# Fitting a minibinder to an NADPH-dependent FMN reductase

Exposed methionine, leucine and phenylalanine side chains lie among charged groups at this site on a Bacteroidota NADPH-dependent FMN reductase. A binder has to cover the greasy surface while leaving the polar groups with either water or a suitable partner.

Target sequence: MPDIVMISGSPEEKSKSHNVLKTIQQQFQYAELTTKLYSVRNFPAEDILYGQYNSSAFDELKYDISEAHTIIIGTPIYKGAYTGILKALLDLLPQYALRGKRLLPIATAGSMAHLLAIDFAIKPLLSVLGSSEILPGIYIPDENWEKKDSGENVLGESIKNRLNRAIEDIVMFHQKIAG

Starting minibinder, 94 residues: MTKEEKFEIIKEATAEIKERGESEEDGMYRLKDRFIREKILPADAMEIQQLIALLVERGIYDAGDVVEYLLEKGIDLDDEELEDALEELLDENN

The predicted pose of the binder on its target:
Amino acid sequence: MPDIVMISGSPEEKSKSHNVLKTIQQQFQYAELTTKLYSVRNFPAEDILYGQYNSSAFDELKYDISEAHTIIIGTPIYKGAYTGILKALLDLLPQYALRGKRLLPIATAGSMAHLLAIDFAIKPLLSVLGSSEILPGIYIPDENWEKKDSGENVLGESIKNRLNRAIEDIVMFHQKIAG
Amino acid sequence: MTKEEKFEIIKEATAEIKERGESEEDGMYRLKDRFIREKILPADAMEIQQLIALLVERGIYDAGDVVEYLLEKGIDLDDEELEDALEELLDENN
Repeated sequence: MPDIVMISGSPEEKSKSHNVLKTIQQQFQYAELTTKLYSVRNFPAEDILYGQYNSSAFDELKYDISEAHTIIIGTPIYKGAYTGILKALLDLLPQYALRGKRLLPIATAGSMAHLLAIDFAIKPLLSVLGSSEILPGIYIPDENWEKKDSGENVLGESIKNRLNRAIEDIVMFHQKIAG
Repeated sequence: MTKEEKFEIIKEATAEIKERGESEEDGMYRLKDRFIREKILPADAMEIQQLIALLVERGIYDAGDVVEYLLEKGIDLDDEELEDALEELLDENN
């Protein structure tokens, strides 16, 4: 019964968007919020792609979504939108599965060129799934990643600040409903 | 909207980002809010923002010559040739 369900939409094993989700998962754990991180890669691919909505592979995901108050969806931008495999997974959820929940979309991309994908592709999908409270999305282009002298990519300060503000808002929300 | 109307917005927007001293990030978010408020069709807004990003990331804030070049060549914002044409123009002027 997680407070927060996180869904990673990258089909790739190594993914910037997935790593962002893992990083913020640690922050929620430090705030003593329970989290569950699901990746599109962790479900049987044929069950996703051929629409096996009754497959037991999705039972835990559906239950955790039904119990969570916050859903965080992270995806790379493919062709100006979320990934096709993420859409296929979300297609398996019940009608209005996101009703009553806070949604945070997070997108990674090669540049700022597709910033509007959050507002014109991702948010409309979340609204159709029933969400009425969609937080301002976090968009992370390659140029907001900084290369350390070691060669490692780390998030630049402005994006870290956007993420931290979103995390604090979510933590404060959950503190209020816990009271 | 016509490609000429889109190009005029692009010229204004890139110049404005420089005049305001904005980072690309801040400028692109401000323009996103403007396009939504003004009810620009999503497809038009995405094309406009895409070229603005391409120009700003290459340090181009005075887009007049680029826009004239693209118009002269008949290259629209959604053409596959757009980025290649931009790179060719920039190489010739560097």

All structures and binding changes here come from a model's assessment of each predicted interface, not from measurement.

The binder's second and third helices face the target around M112, L115, L116, D119 and F120. Each step makes one or two swaps in the template, meaning the best binder design so far.

## 1. K32L

K32L, in helix 2, comes out far behind in the prediction. The template's lysine lies against target L115 and L116 and forms a salt bridge with D119. Leucine keeps the hydrocarbon character but drops the charge, and the variant cannot be placed reliably on the target. Losing the salt bridge is a likely cause, and K32 stays.

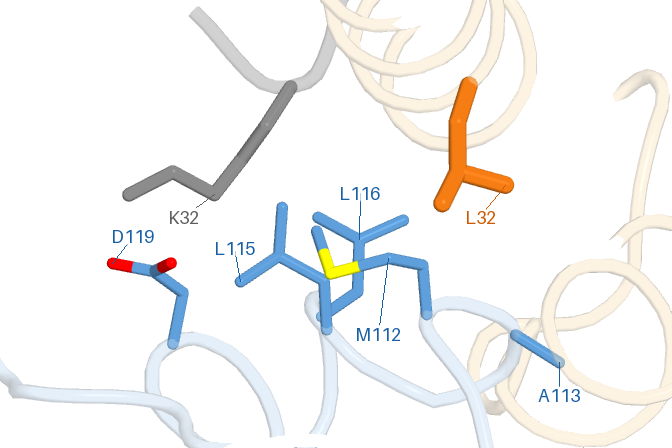
K32L laid onto the template's pose, with the old side chain gray, the new one orange and target residues, including L115, L116 and D119, blue. Only one of the repeated predictions is pictured each time, with dashes for its possible hydrogen bonds; the discussion ignores those that don't recur across predictions.

## 2. E24A

The prediction puts E24A, also in helix 2, behind the template. Binder E24 touches target M112 but sits near the like charge of target E143. Alanine would remove that repulsion, yet the model finds no dependable binding position for the variant. The longer side chain may be worth more than its charge costs, and the swap is dropped.

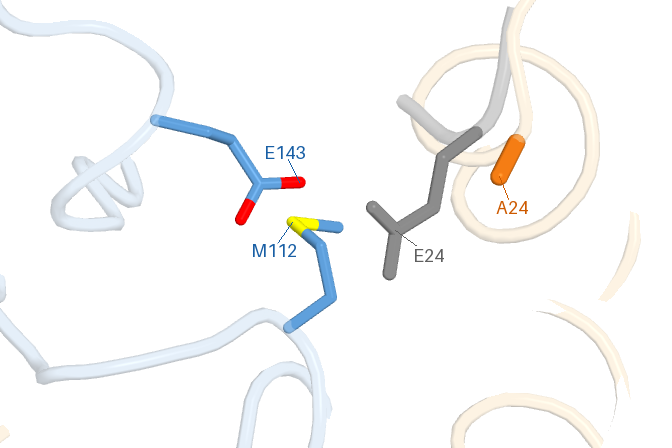
E24A beside target M112 and E143.

## 3. E25Q and I40M

Together, E25Q and I40M come out ahead in the prediction. On helix 2, E25 hydrogen-bonds to target S158 and pairs with R162, whereas glutamine rests against target M112 and P141 and hydrogen-bonds to N144. Binder I36 also gains contact with target L116.

Position 40, in a binder loop, makes no lasting contact as either residue. That points to Q25 as the likelier contributor, although neither swap is tested alone. Both enter the template.

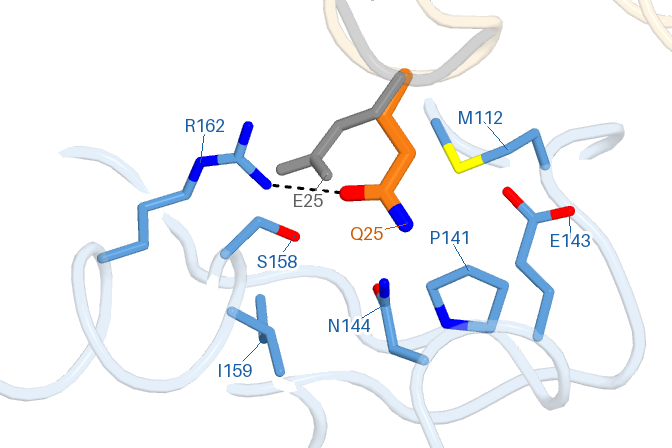
E25Q among target M112, P141, N144, S158 and R162.

## 4. M46Y

With M46Y in helix 3, the design falls far behind in the prediction. Methionine covers target L116 and F120. Tyrosine keeps those contacts, adds target A117 and hydrogen-bonds to the backbone of target G80, so the contacts alone do not explain the loss. A rigid ring may fit here less comfortably than a flexible chain. The template keeps M46.

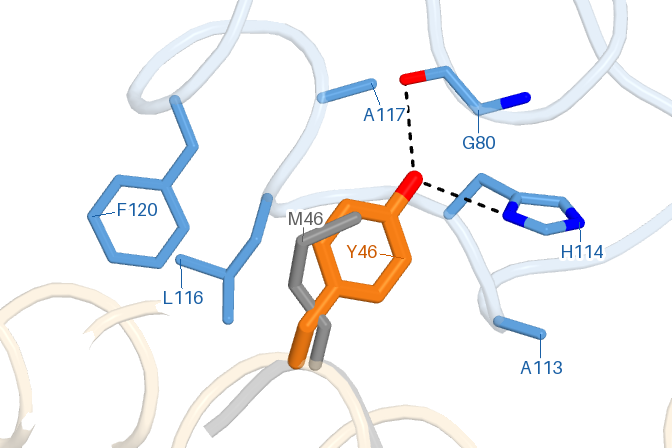
M46Y with target G80, L116, A117 and F120.

## 5. A45R

A45R lands far behind the template in the prediction. In the starting design this helix 3 alanine sits against target F120, and with arginine the binder has no reliable placement. A long, charged side chain is probably hard to accommodate so close to a hydrophobic surface. The swap is not kept.

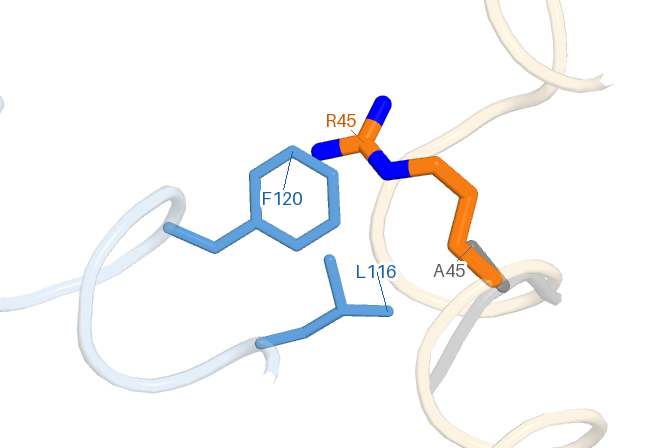
A45R laid onto the template's pose, near target L116 and F120.

## 6. Q49M

Q49M, in helix 3, moves the design ahead in the prediction. Both side chains lie against target L116, but methionine offers the leucine a nonpolar partner, plausibly avoiding the cost of burying an amide. Binder E57 also recovers a hydrogen bond to the backbone of target M112, seen earlier in the starting design. M49 joins the template.

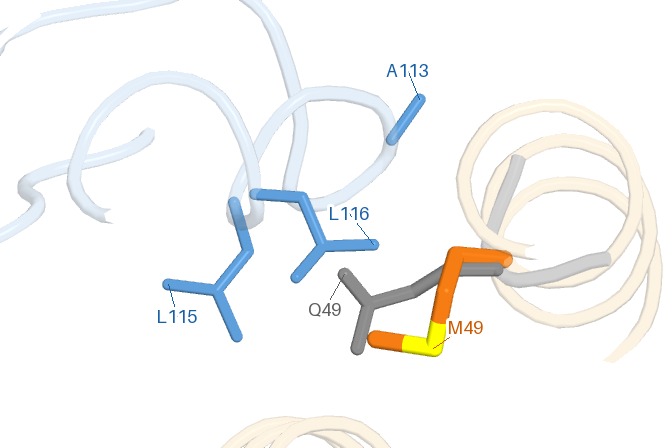
Q49M next to target A113, L115 and L116.

## 7. E24A and P42M

Combining E24A with P42M leaves the design far behind in the prediction. A24 gives up the contact with target M112, while M42, in helix 3, meets target F120 as proline does. The result agrees with step 2, but the template has since changed and the share due to P42M is unknown. Neither swap is carried forward.

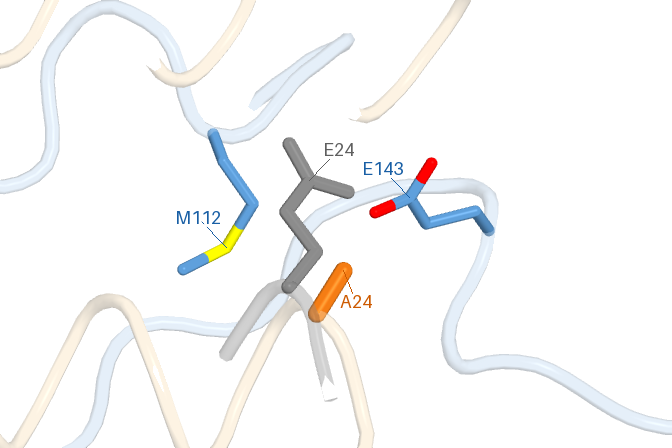
The E24A swap of this pair, with target M112 and E143.

## 8. A53E

In the prediction, A53E trails the template by a wide margin. The helix 3 alanine nestles against target M112 and A113, whereas glutamate touches only M112. Binder E24 also loses its contact with M112, and binder E57 its hydrogen bond to that residue's backbone. This suggests that a larger, charged group disturbs a close fit. A53 stays.

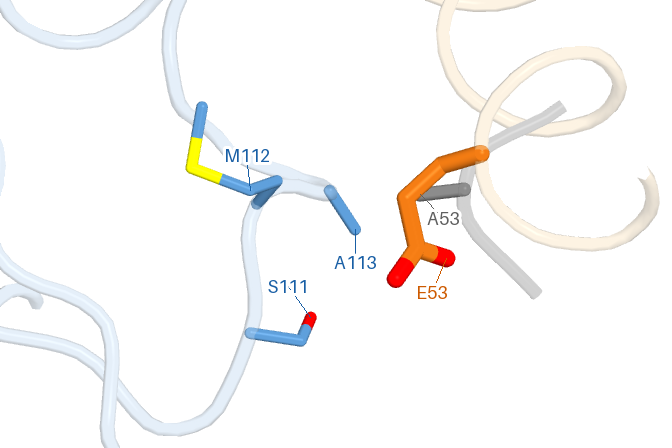
A53E facing target S111, M112 and A113.

## 9. E24Y and K32W

The pair E24Y and K32W comes out far behind in the prediction. Aromatic rings replace the glutamate beside target M112 and the lysine that spans target L115, L116 and D119. The modelled complex is too uncertain to show new contacts. Losing the salt bridge would fit step 1, though either swap could be responsible. The template is unchanged.

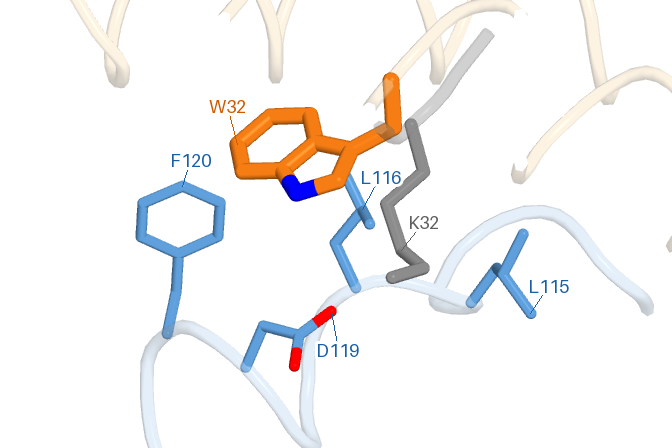
K32W with target L115, L116, D119 and F120.

## 10. M28I

M28I, in helix 2, comes out about level in the prediction. Isoleucine keeps methionine's contact with target M112 and adds L115. Binder Q25 and Y29 gain hydrogen bonds to target E143 and R162, respectively, while binder E57 loses its bond to the M112 backbone. These changes may offset one another, and the template retains M28.

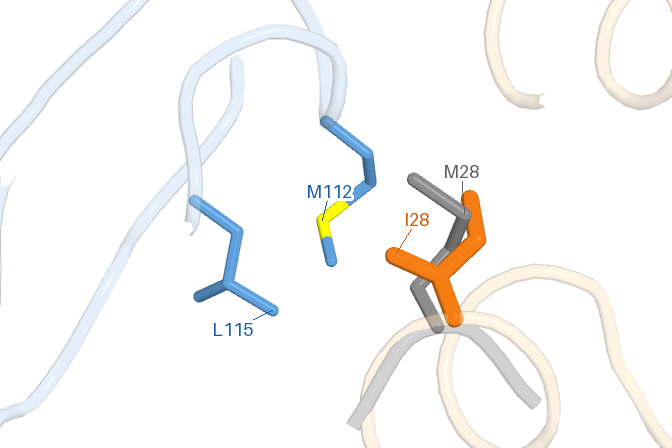
M28I against target M112 and L115.

## 11. M28F

The prediction finds little to choose between M28F and the template. Phenylalanine rests on target M112 as methionine does, although binder E24 loses its contact there and binder E57 its backbone hydrogen bond. Position 28 appears to tolerate hydrophobic side chains of quite different shapes. M28 remains in place.

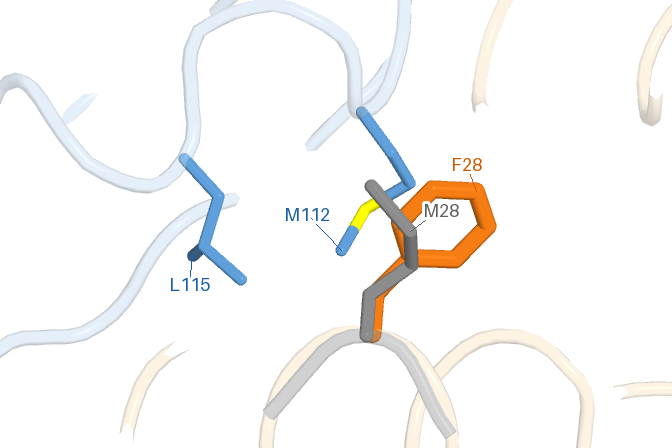
M28F against target M112 and L115.

## 12. I36A and A45S

Swapping in both I36A and A45S puts the design far behind in the prediction. On helix 2, I36 reaches target L116, D119 and F120, while alanine holds no consistent contact. Binder position 45 only grazes L116 and F120 as either alanine or serine, and binder E57 loses its bond to the target backbone. The missing isoleucine bulk is the likelier cause, but the swaps are not separated. Both are discarded.

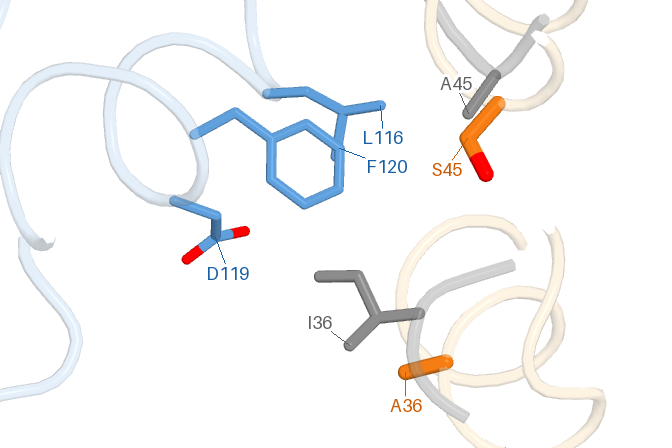
I36A and A45S near target L116, D119 and F120.

## 13. Q50K

Q50K, in helix 3, comes out ahead in the prediction. Glutamine lies against target A113, which lysine merely brushes, so the local contact does not explain the gain. Elsewhere, binder Q25 adds hydrogen bonds to target R162 and the backbone of Y139. The benefit may be indirect, through a small change in how the binder sits. K50 becomes part of the template.

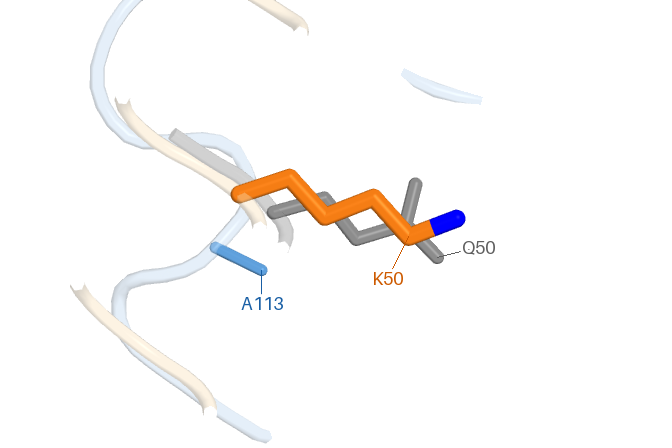
Q50K beside target A113.

## 14. Y29M

Y29M, in helix 2, drops behind in the prediction. Tyrosine lies across target M112, L115 and R162 and hydrogen-bonds to the backbone of G137 and Y139. Methionine keeps only the L115 contact. Binder Q25 comes to rest against target R162 but loses its bond to N144, and binder D26 loses its salt bridge with R162. A ring tipped with a hydroxyl seems to suit this partly polar spot, and Y29 stays.

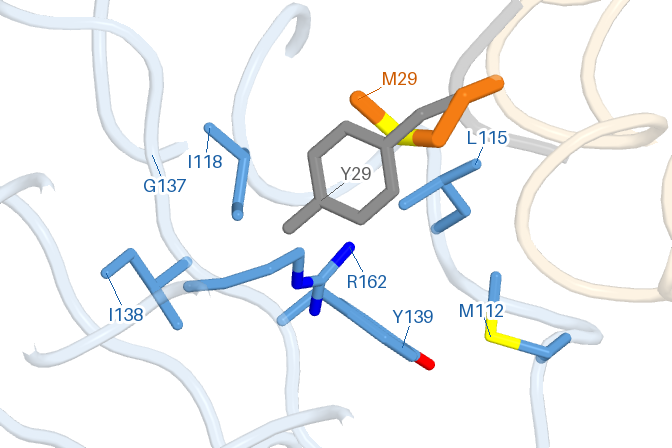
Y29M among target M112, L115, G137, Y139 and R162.

## 15. K50N

The prediction places K50N behind the template. Lysine and asparagine both just skim target A113, and the contacts offer no explanation. Since lysine outperforms both amides tried here, its charge or its length may matter. The template keeps K50.

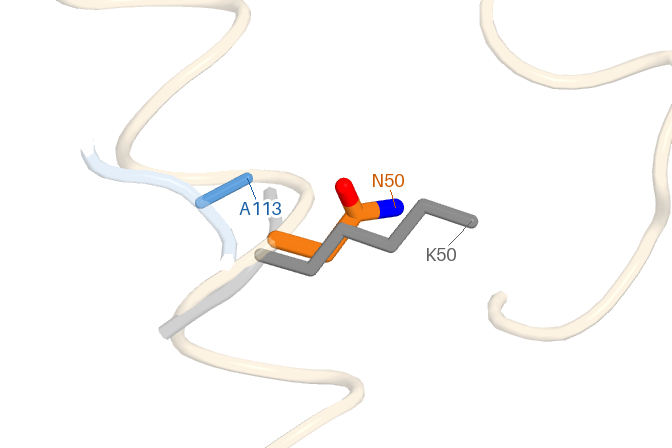
K50N beside target A113.

## 16. E57Y

E57Y, in helix 3, falls far behind in the prediction. Glutamate touches target S111 and hydrogen-bonds to the M112 backbone, despite the nearby negative charge of target E143. Tyrosine leans on M112 and E143 without that bond. Binder E24 and Q25 both lose contact with M112, E24 is no longer close to E143, and Q25 picks up target I159. The ring may displace this edge of the interface, and the swap is not kept.

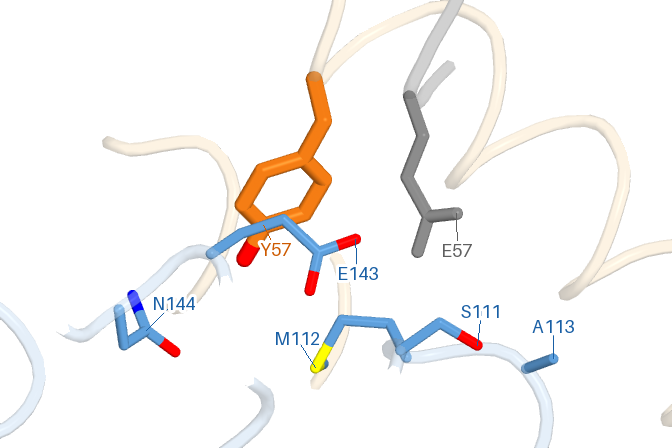
E57Y with target S111, M112 and E143.

## The resulting design

The best design overall is the template from step 13, carrying E25Q, I40M, Q49M and Q50K. It comes out far ahead of the start in the prediction, and its interface is modelled with confidence.

Final sequence: MTKEEKFEIIKEATAEIKERGESEQDGMYRLKDRFIREKMLPADAMEIMKLIALLVERGIYDAGDVVEYLLEKGIDLDDEELEDALEELLDENN

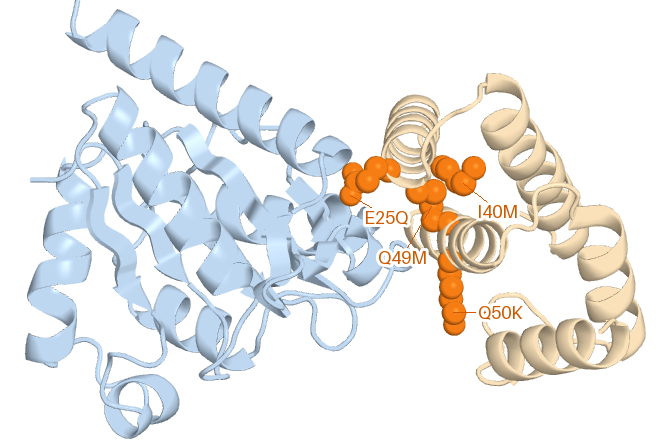
The final complex, with the target pale blue, the binder pale orange and the side chains that differ from the start as orange spheres.

## What this target wants from a binder

The predictions favor nonpolar cover for target L116 and F120, supplied by binder I36, P42, M46 and M49. Methionine does better than tyrosine at 46 and better than glutamine at 49, while the evidence for I36 and P42 comes only from paired swaps. Next to them, binder K32 offers both a hydrocarbon stem for the target's leucines and a positive charge for its D119.

Around target M112, the favored binder has a small residue at 53, glutamates at 24 and 57, and a hydrophobic residue at 28, where shape matters little. The hydrogen bond from E57 to the target backbone is not decisive alone, since both variants at 28 lose it and stay level. Toward target Y139 and R162, the predictions favor tyrosine at binder position 29 and probably glutamine at 25, which both combine packing with hydrogen bonds. Lysine is preferred at binder position 50 despite scant contact.

The changes to avoid, on these predictions, are large charged residues at binder positions 45 and 53, tyrosine at 46 or 57, alanine at 24 and removal of the charge at 32. Neither adding contacts nor removing a nearby like charge is enough by itself to improve predicted binding.